# Editing an antibody Fv against an EfeO-type cupredoxin-like domain

Our target is an EfeO-type cupredoxin-like domain-containing protein from Pseudomonadota.

Here is its sequence: MLMLFLIATDVVAQTPEFEIEIREHLFYPSELRIPAGQKIKLIIRNLDATPEEFESYELNREKVIVGNSQGIVFIGPLKAGEYPFFGEFNPKTAQGKVIVE

And here is our starting Fv, numbered sequentially along each chain: VH: EVQLLESGGGLVQPGGSLRLSCAASGFTFSDYIMSWVRQAPGKGLEWVSSIGKDGSKTYYADSVKGRFTISRDNSKNTLYLQMNSLRAEDTAVYYCARGERRGGRPPSALDVWGQGTTVTVSS VL: QAVLTQPASLSASPGASASLTCTLRSGINVGLYSIYWYQQKPGSPPQYLLRYTTEDYKQQGSGVPSRFSGSKDASANAGILLISGLQSEDEADYYCMILHGGDRVFGGGTKLTVL

The predicted pose of the binder on its target:
């Protein structure tokens, strides 16, 4: 009787990743949907030459993103709801929100 | 005149409970994020907890998670801290502190502080 | 290792300048953070002094004299509070703070003595 051994490689579950771009002092997307109840890795790519500060009171986060570079911001686990964010250096244009569902 | 006034401190045994209050006046309370910060005797400042404007979003230092509950009643201009399962290391002056107003692009600054209320946890 | 490290004490003469440092843990880059400063006199609650993010993005606290200023020393990975024209009333404890991973993290504080 031939016994076939299946070797399963366990893939370590990674923190879900979501991307936001900054260009012309705007966030893309300006509304980001993420799952509730788990840790999330935000990758913020600043395509402008000038620095920006990602800031959110409701996420309780702030971080400077150097021009022509990226920054990583971890958030959550979060309850369902809306979490506004903005760019502190260009607050009239750089606005958005995270929608947790 | 902007004021924050803490109350509810006292002497409590380990494992006991206390509820702190912070009465706010002279500003629109519901526009501000609020925090608790404590200071053990002869020691530095330690952030304890923060709460968003509508009370739905709360944040805690790891040292108090699961034991302390921050809440607010915007109709009464009052911030609360329910402290359960108290330990000797929770002995401190507890300060109520105001975050900066929304729309003023506030940093995470704590711009107005109360006088503090003293909590002593001792056998 | 503490997230923020401040020297325990510093002395300076009236009229001189004091430079108070707030060093971030290795692996936490000072260039990525706003540095908040607080003053606490004996028997009193802390008072917000200022925030420094960059030269173009900084904030003086309400009623705080301009002789208090902030900066960063990237090579030392530190925030700096400069107090010029020291007065006896500047004798106090000084705390730095950052928002790190959602926590408001304070340094251990520096006792400034004006002799």
């Amino acid at each position: 009787m031939l016994m076939l051994f299946l070797i399963a490689t366990d893939v370590v579950a990674q923190t879900p990743e979501f991307e936001i771009e900054i260009r012309e002092h705007l966030f893309y997307p300006s509304e980001l949907r993420i799952p509730a109840g788990q840790k999330i890795k935000l990758i913020i790519r600043n395509l402008d030459a000038t620095p920006e500060e990602f800031e959110s009171y409701e996420l309780n986060r702030e971080k400077v993103i150097v021009g022509n570079s990226q920054g990583i911001v971890f958030i959550g686990p979060l309850k369902a709801g809306e979490y506004p964010f903005f760019g502190e250096f260009n607050p009239k244009t750089a606005q958005g929100k995270v929608i947790v569902e | 005149e902007v004021q924050l006034l803490e109350s509810g401190g006292g002497l409590v045994q380990p494992g006991g409970s206390l509820r702190l209050s912070c009465a706010a006046s002279g500003f629109t309370f519901s526009d501000y994020i609020m925090s608790w910060v404590r200071q053990a005797p002869g020691k530095g400042l330690e952030w304890v907890s923060s709460i968003g404007k509508d009370g739905s979003k709360t944040y805690y230092a790891d040292s108090v998670k699961g034991r302390f509950t921050i809440s607010r009643d915007n109709s009464k201009n009052t911030l609360y801290l329910q402290m359960n399962s108290l330990r000797a290391e929770d002995t401190a002056v507890y300060y109520c502190a105001r975050g900066e107003r929304r729309g003023g692009r506030p940093p995470s600054a704590l711009d107005v502080w109360g006088q503090g209320t003293t909590v002593t946890v001792s056998s | 290792q503490a997230v923020l490290t401040q020297p325990a004490s510093l002395s300076a003469s009236p009229g001189a300048s004091a430079s108070l440092t707030c060093t971030l843990r290795s692996g936490i880059n000072v260039g990525l953070y706003s540095i908040y400063w607080y003053q606490q006199k004996p028997g009193s609650p802390p008072q917000y002094l200022l925030r420094y993010t960059t030269e173009d993005y900084k904030q003086q606290g309400s009623g705080v004299p301009s002789r208090f200023s902030g900066s960063k020393d990237a090579s030392a990975n530190a925030g700096i509070l400069l107090i010029s024209g020291l007065q006896s009333e500047d004798e106090a404890d000084y705390y730095c703070m950052i928002l790190h991973g959602g926590d408001r993290v304070f340094g251990g504080g520096t006792k400034l003595t004006v002799l």

Nothing here is measured in a lab: the structures are predicted, and every effect is judged from those predictions.

## VH Ser108→Lys

Let's begin in CDR-H3, where VH Ser108 hydrogen-bonds to target Glu62, and substitute lysine. This edit is predicted to be strongly deleterious. No reliable pose emerges, so we can only infer that lysine is too long for the space, despite its complementary charge.

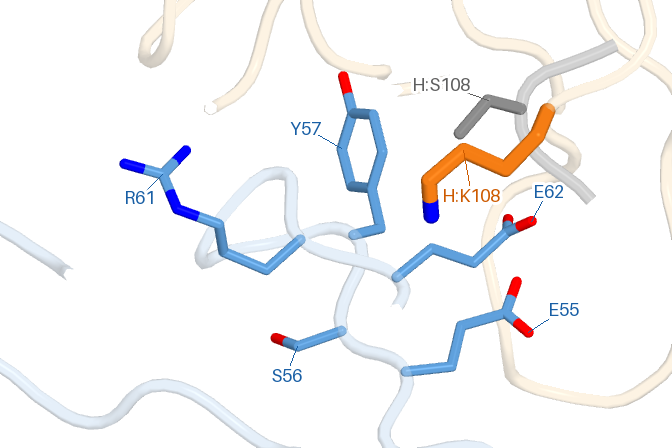
VH Ser108→Lys, with the old side chain gray, the new one orange, and target residues including Glu55 and Glu62 blue. The close-ups each come from a single predicted structure, whose polar contacts are dashed; the text follows the consensus of the predictions, so the two can differ.

## VH Ser108→Ala

What about alanine, which removes the hydroxyl that bonds to target Glu62? The edit is predicted to be neutral, and we keep serine. Alanine only grazes the glutamate, suggesting that small size matters more here than the hydrogen bond.

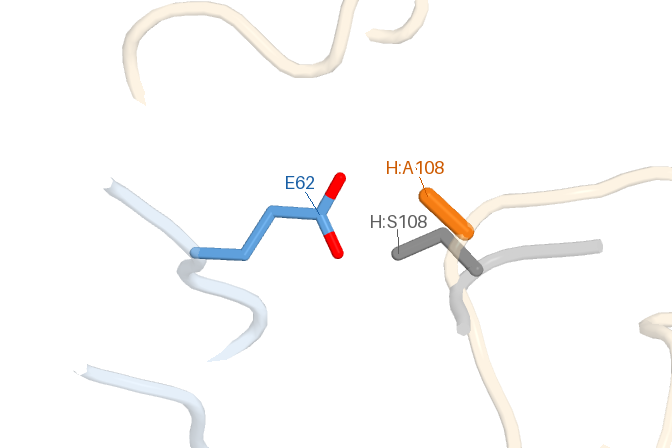
VH Ser108→Ala beside target Glu62.

## VH Tyr59→Val

In CDR-H2, VH Tyr59 hydrogen-bonds to the backbone of target Glu58 and rests against target Asn60. With valine, the Fv is predicted to bind worse. Its placement is uncertain, but a short aliphatic side chain presumably cannot replace the ring and hydroxyl.

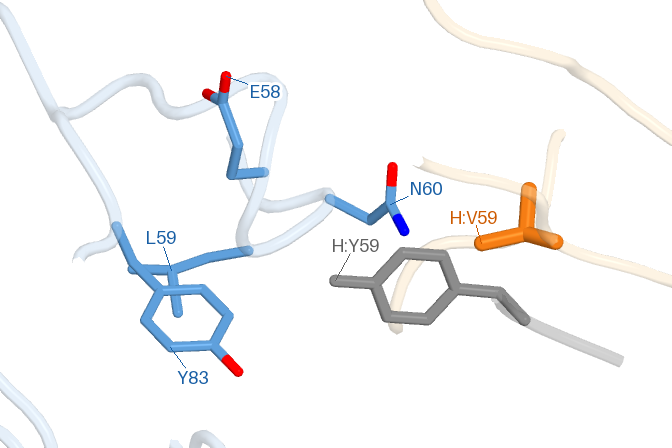
VH Tyr59→Val near target Glu58, Asn60 and Tyr83.

## VH Tyr59→Leu and VL Tyr36→Ser

Now that tyrosine becomes leucine, while serine replaces VL Tyr36, a CDR-L1 residue that both packs against and hydrogen-bonds to target Glu62. The modelled interface deteriorates sharply, leaving no dependable pose. Losing both rings and their hydrogen bonds is a plausible cause, though we cannot apportion the damage.

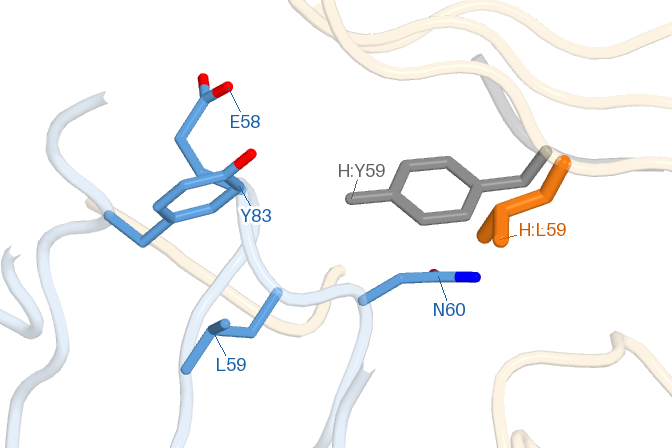
VH Tyr59→Leu, laid onto the template's pose, near target Glu58 and Asn60.

## VL Gly31→Ala and VL Leu32→Gly

In CDR-L1, VL Gly31 brushes target Val64, while VL Leu32 leans on target Lys63 and makes a backbone-to-backbone hydrogen bond with Val64. Changing them to alanine and glycine, respectively, is predicted to boost binding greatly. This becomes our template, the design we build on.

The backbone bond survives, and VL Ala31 lightly touches target Val64 and Val66. Elsewhere, VH Pro107 gains packing against target Glu55, while VL Arg51 loses its salt bridge to target Glu88. Perhaps the Fv seats more comfortably, but neither edit can take sole credit.

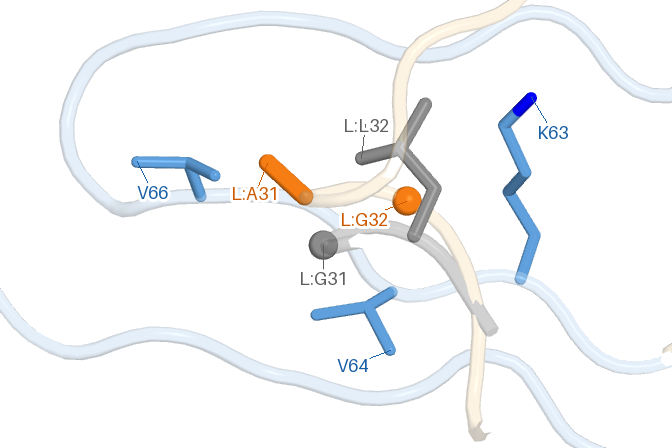
VL Gly31→Ala and Leu32→Gly alongside target Lys63, Val64 and Val66.

## VL Gly102→Tyr

Over in CDR-L3, VL Gly102 hydrogen-bonds through its backbone to target Asn60. Tyrosine here is expected to reduce affinity severely. We have no trustworthy pose, but the ring may crowd the target, or the loop may need glycine's flexibility.

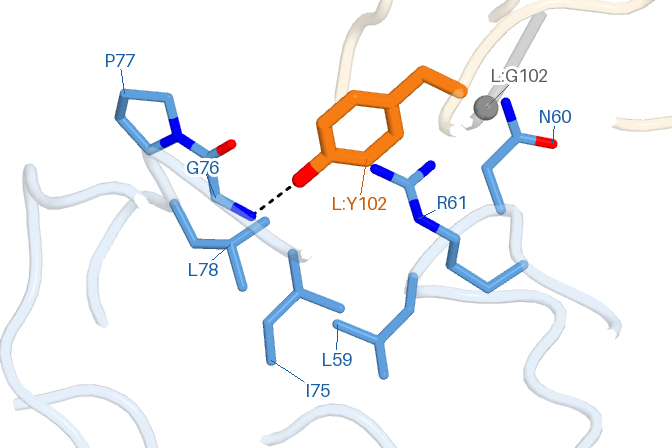
VL Gly102→Tyr near target Leu59, Asn60 and Arg61.

## VH Pro107→Thr

Back in CDR-H3, VH Pro107 lies against target Glu55 and Tyr57. With threonine, the modelled interface improves, and we carry the edit forward.

Threonine itself only skims Glu55, but VH Arg105 now packs against target Phe86 and Pro91, and VH Pro106 against target Tyr57. Hydrogen bonds from VH Gly104 to target Tyr57 and from VL Arg104 to target Asn60 disappear. Releasing proline's constraint probably lets its neighbours settle onto the surface.

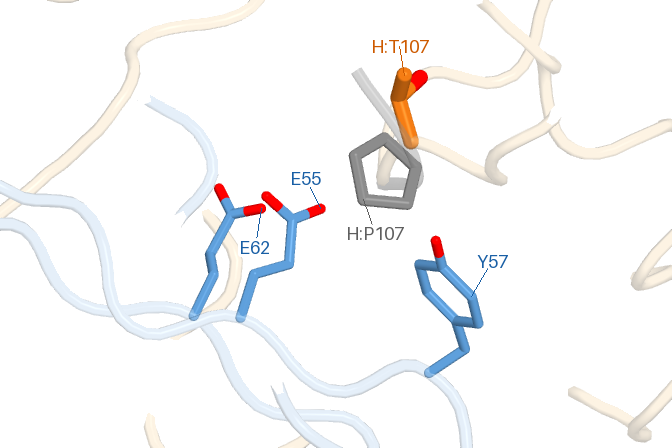
VH Pro107→Thr with target Glu55, Tyr57 and Glu62.

## VL Ala31→Met

Next, methionine replaces VL Ala31, which makes glancing contact with target Val64 and Val66. Predicted binding is essentially unchanged, so alanine stays. Methionine touches those valines just as lightly, apparently gaining little from its length. Meanwhile, VH Arg105 gains a salt bridge to target Glu88, and VL Tyr36 loses its packing against target Glu62.

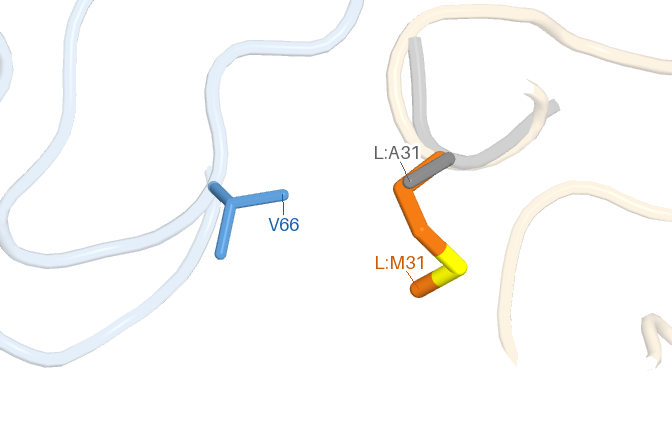
VL Ala31→Met beside target Val66.

## VL Tyr33→Ser

Further along CDR-L1, VL Tyr33 hydrogen-bonds to target Lys63. Can serine stand in? The swap is predicted to diminish binding. Serine merely brushes target Val64, and its hydroxyl probably falls short of Lys63.

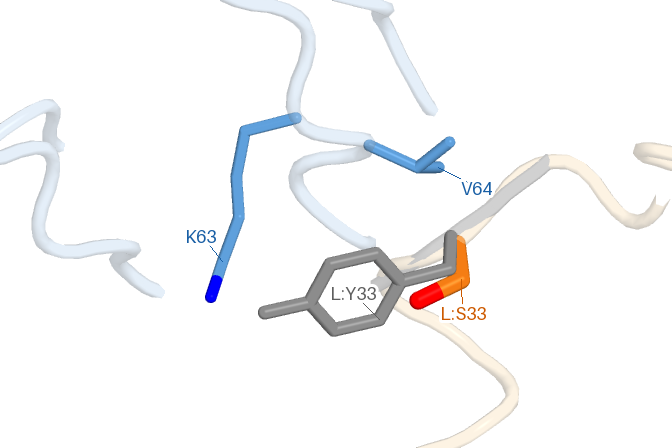
VL Tyr33→Ser with target Lys63 and Val64.

## VL Thr53→Ala

In CDR-L2, VL Thr53 sits against target Phe89. Trimming it to alanine is predicted to be beneficial, and this becomes the template. Alanine keeps that contact, while VL Arg51 gains a salt bridge to target Glu53. A small nonpolar group may suit the phenyl ring and allow a closer approach.

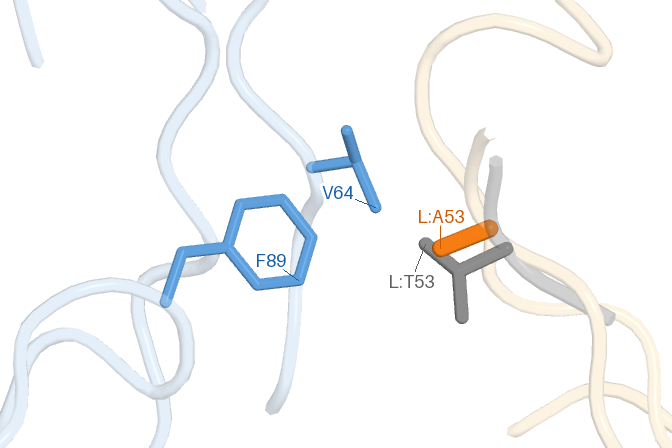
VL Thr53→Ala with target Val64 and Phe89.

## VH Gly52→Ser

VH Gly52, in CDR-H2, has no consistent contact with the target. Serine here is predicted to be neutral, so the template stands. It finds no steady partner either, which likely explains the indifference.

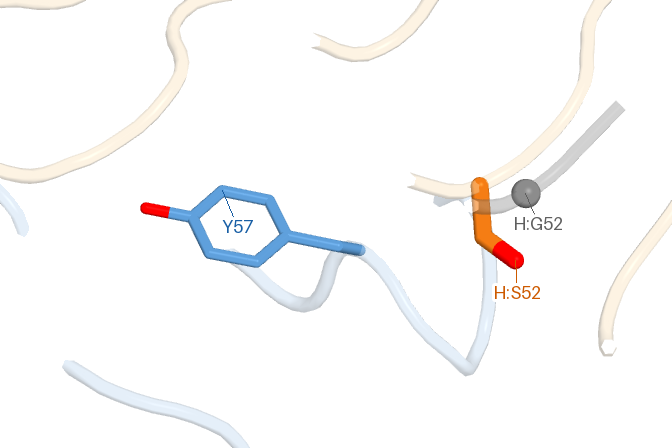
VH Gly52→Ser near target Tyr57.

## VH Gly52→Phe and VH Arg105→Tyr

This trial puts phenylalanine at that glycine and tyrosine at VH Arg105, which rests on target Phe86 and Pro91. Together they are expected to reduce affinity.

VH Phe52 reaches target Tyr57 and Glu58, and VH Tyr105 keeps the arginine's partners, but VL Tyr33 loses its bond to target Lys63. Added bulk may shift the Fv, though either edit could be responsible.

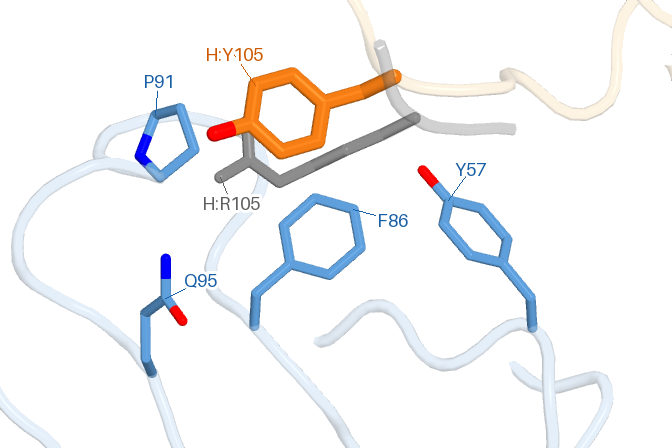
VH Arg105→Tyr among target Tyr57, Phe86, Pro91 and Gln95.

## VL Arg51→Lys

Now consider the framework residue VL Arg51, which in the current template forms salt bridges with target Glu53 and Glu88. Lysine leaves expected affinity about the same, and we retain arginine. The lysine bridges only Glu53, but VL Gln59 picks up a hydrogen bond to Glu88, possibly compensating.

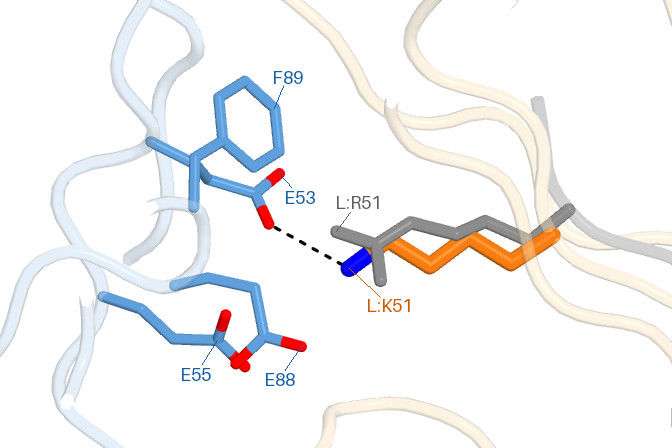
VL Arg51→Lys near target Glu53 and Glu88.

## VL Tyr33→Pro and VL Arg51→Lys

Let's pair that lysine edit with proline at VL Tyr33, the partner of target Lys63. This variant is predicted to bind far worse.

Lysine again bridges target Glu53, and VL Leu99 gains packing against target Asn60, but proline makes no lasting contact. Since lysine alone appears neutral, proline is the likely cause, removing a hydrogen bond and perhaps distorting CDR-L1.

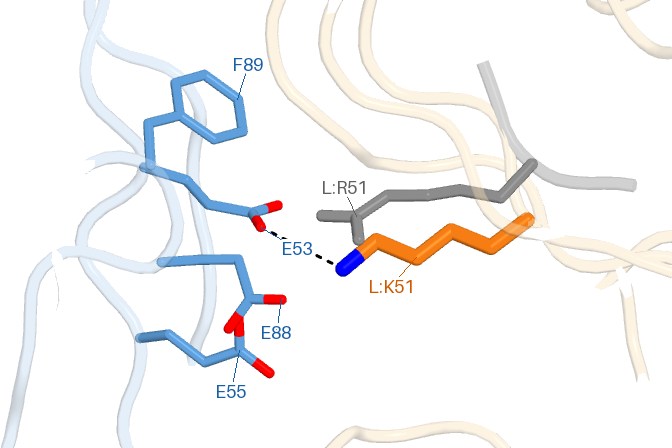
The VL Arg51→Lys edit of this pair, with target Glu53, Glu55 and Glu88.

## VH Thr107→Ser and VL Gly32→Leu

Here serine replaces VH Thr107, which skims target Glu55, and leucine returns at VL Gly32, whose backbone bonds to target Val64. The modelled interface deteriorates.

Both contacts persist, and leucine again leans on target Lys63, but VL Tyr33 loses its bond to that lysine. New links appear too: a backbone hydrogen bond from VH Ile51 to target Tyr57, and a salt bridge from VH Arg102 to target Glu88. Leucine may compete with VL Tyr33, although this trial doesn't isolate it.

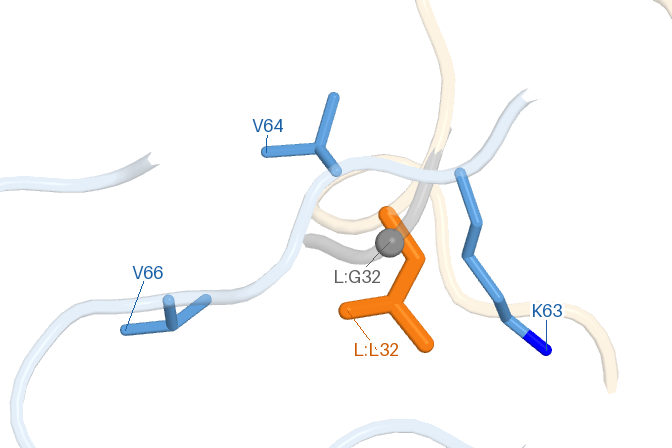
VL Gly32→Leu beside target Lys63, Val64 and Val66.

## VL Arg51→Glu

Suppose we reverse the charge of VL Arg51, the partner of target Glu53 and Glu88. Glutamate is predicted to diminish binding drastically. No convincing pose is available, but repulsion from this acidic patch would fit, especially as lysine is tolerated.

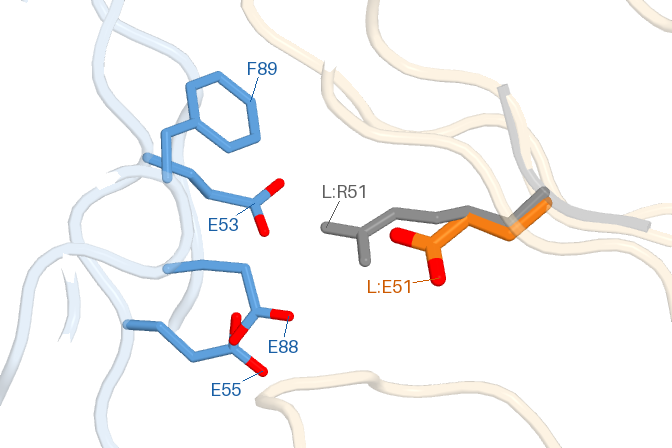
VL Arg51→Glu, laid onto the template's pose, near target Glu53 and Glu88.

## VH Pro107→Thr with VL Gly31→Ala, Leu32→Gly and Thr53→Ala

These edits make up our best design, which has a confidently modelled interface and is predicted to bind far better than the start.

Here is its sequence: VH: EVQLLESGGGLVQPGGSLRLSCAASGFTFSDYIMSWVRQAPGKGLEWVSSIGKDGSKTYYADSVKGRFTISRDNSKNTLYLQMNSLRAEDTAVYYCARGERRGGRPTSALDVWGQGTTVTVSS VL: QAVLTQPASLSASPGASASLTCTLRSGINVAGYSIYWYQQKPGSPPQYLLRYATEDYKQQGSGVPSRFSGSKDASANAGILLISGLQSEDEADYYCMILHGGDRVFGGGTKLTVL

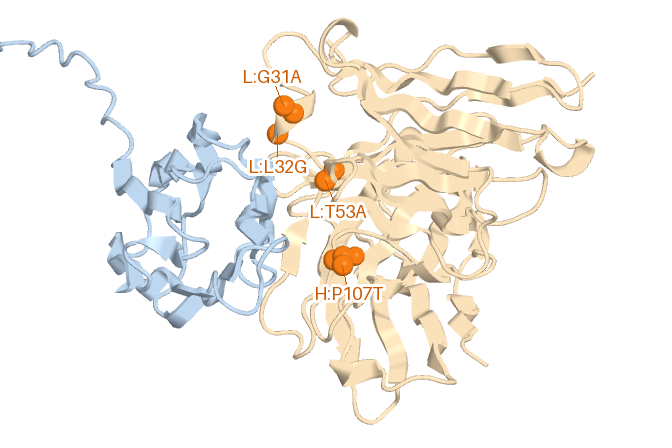
The whole complex, with the target pale blue, the Fv pale orange, and side chains that differ from the start as orange spheres.

So what does this target want? The predictions favor a positive side chain at VL 51, facing target Glu53 and Glu88, and tyrosines at VL 33 and VH 59, reaching target Lys63 and Glu58. The best model also has VL Tyr36 on target Glu62 and VL Ser34 on target Glu53, though neither is tested alone.

Around the target's aromatic residues, the modelled packing comes from VH Ile33 and Pro106 on target Tyr57, VH Arg105 on target Phe86, and VL Ala53 and Tyr57 on target Phe89.

Elsewhere, the predictions favor compact residues: serine or alanine at VH 108, threonine over proline at VH 107, the alanine–glycine pair at VL 31–32, and glycine at VL 102. They argue against shortening the contact tyrosines, placing a negative charge at VL 51, or adding bulk at VH 108 or VL 102.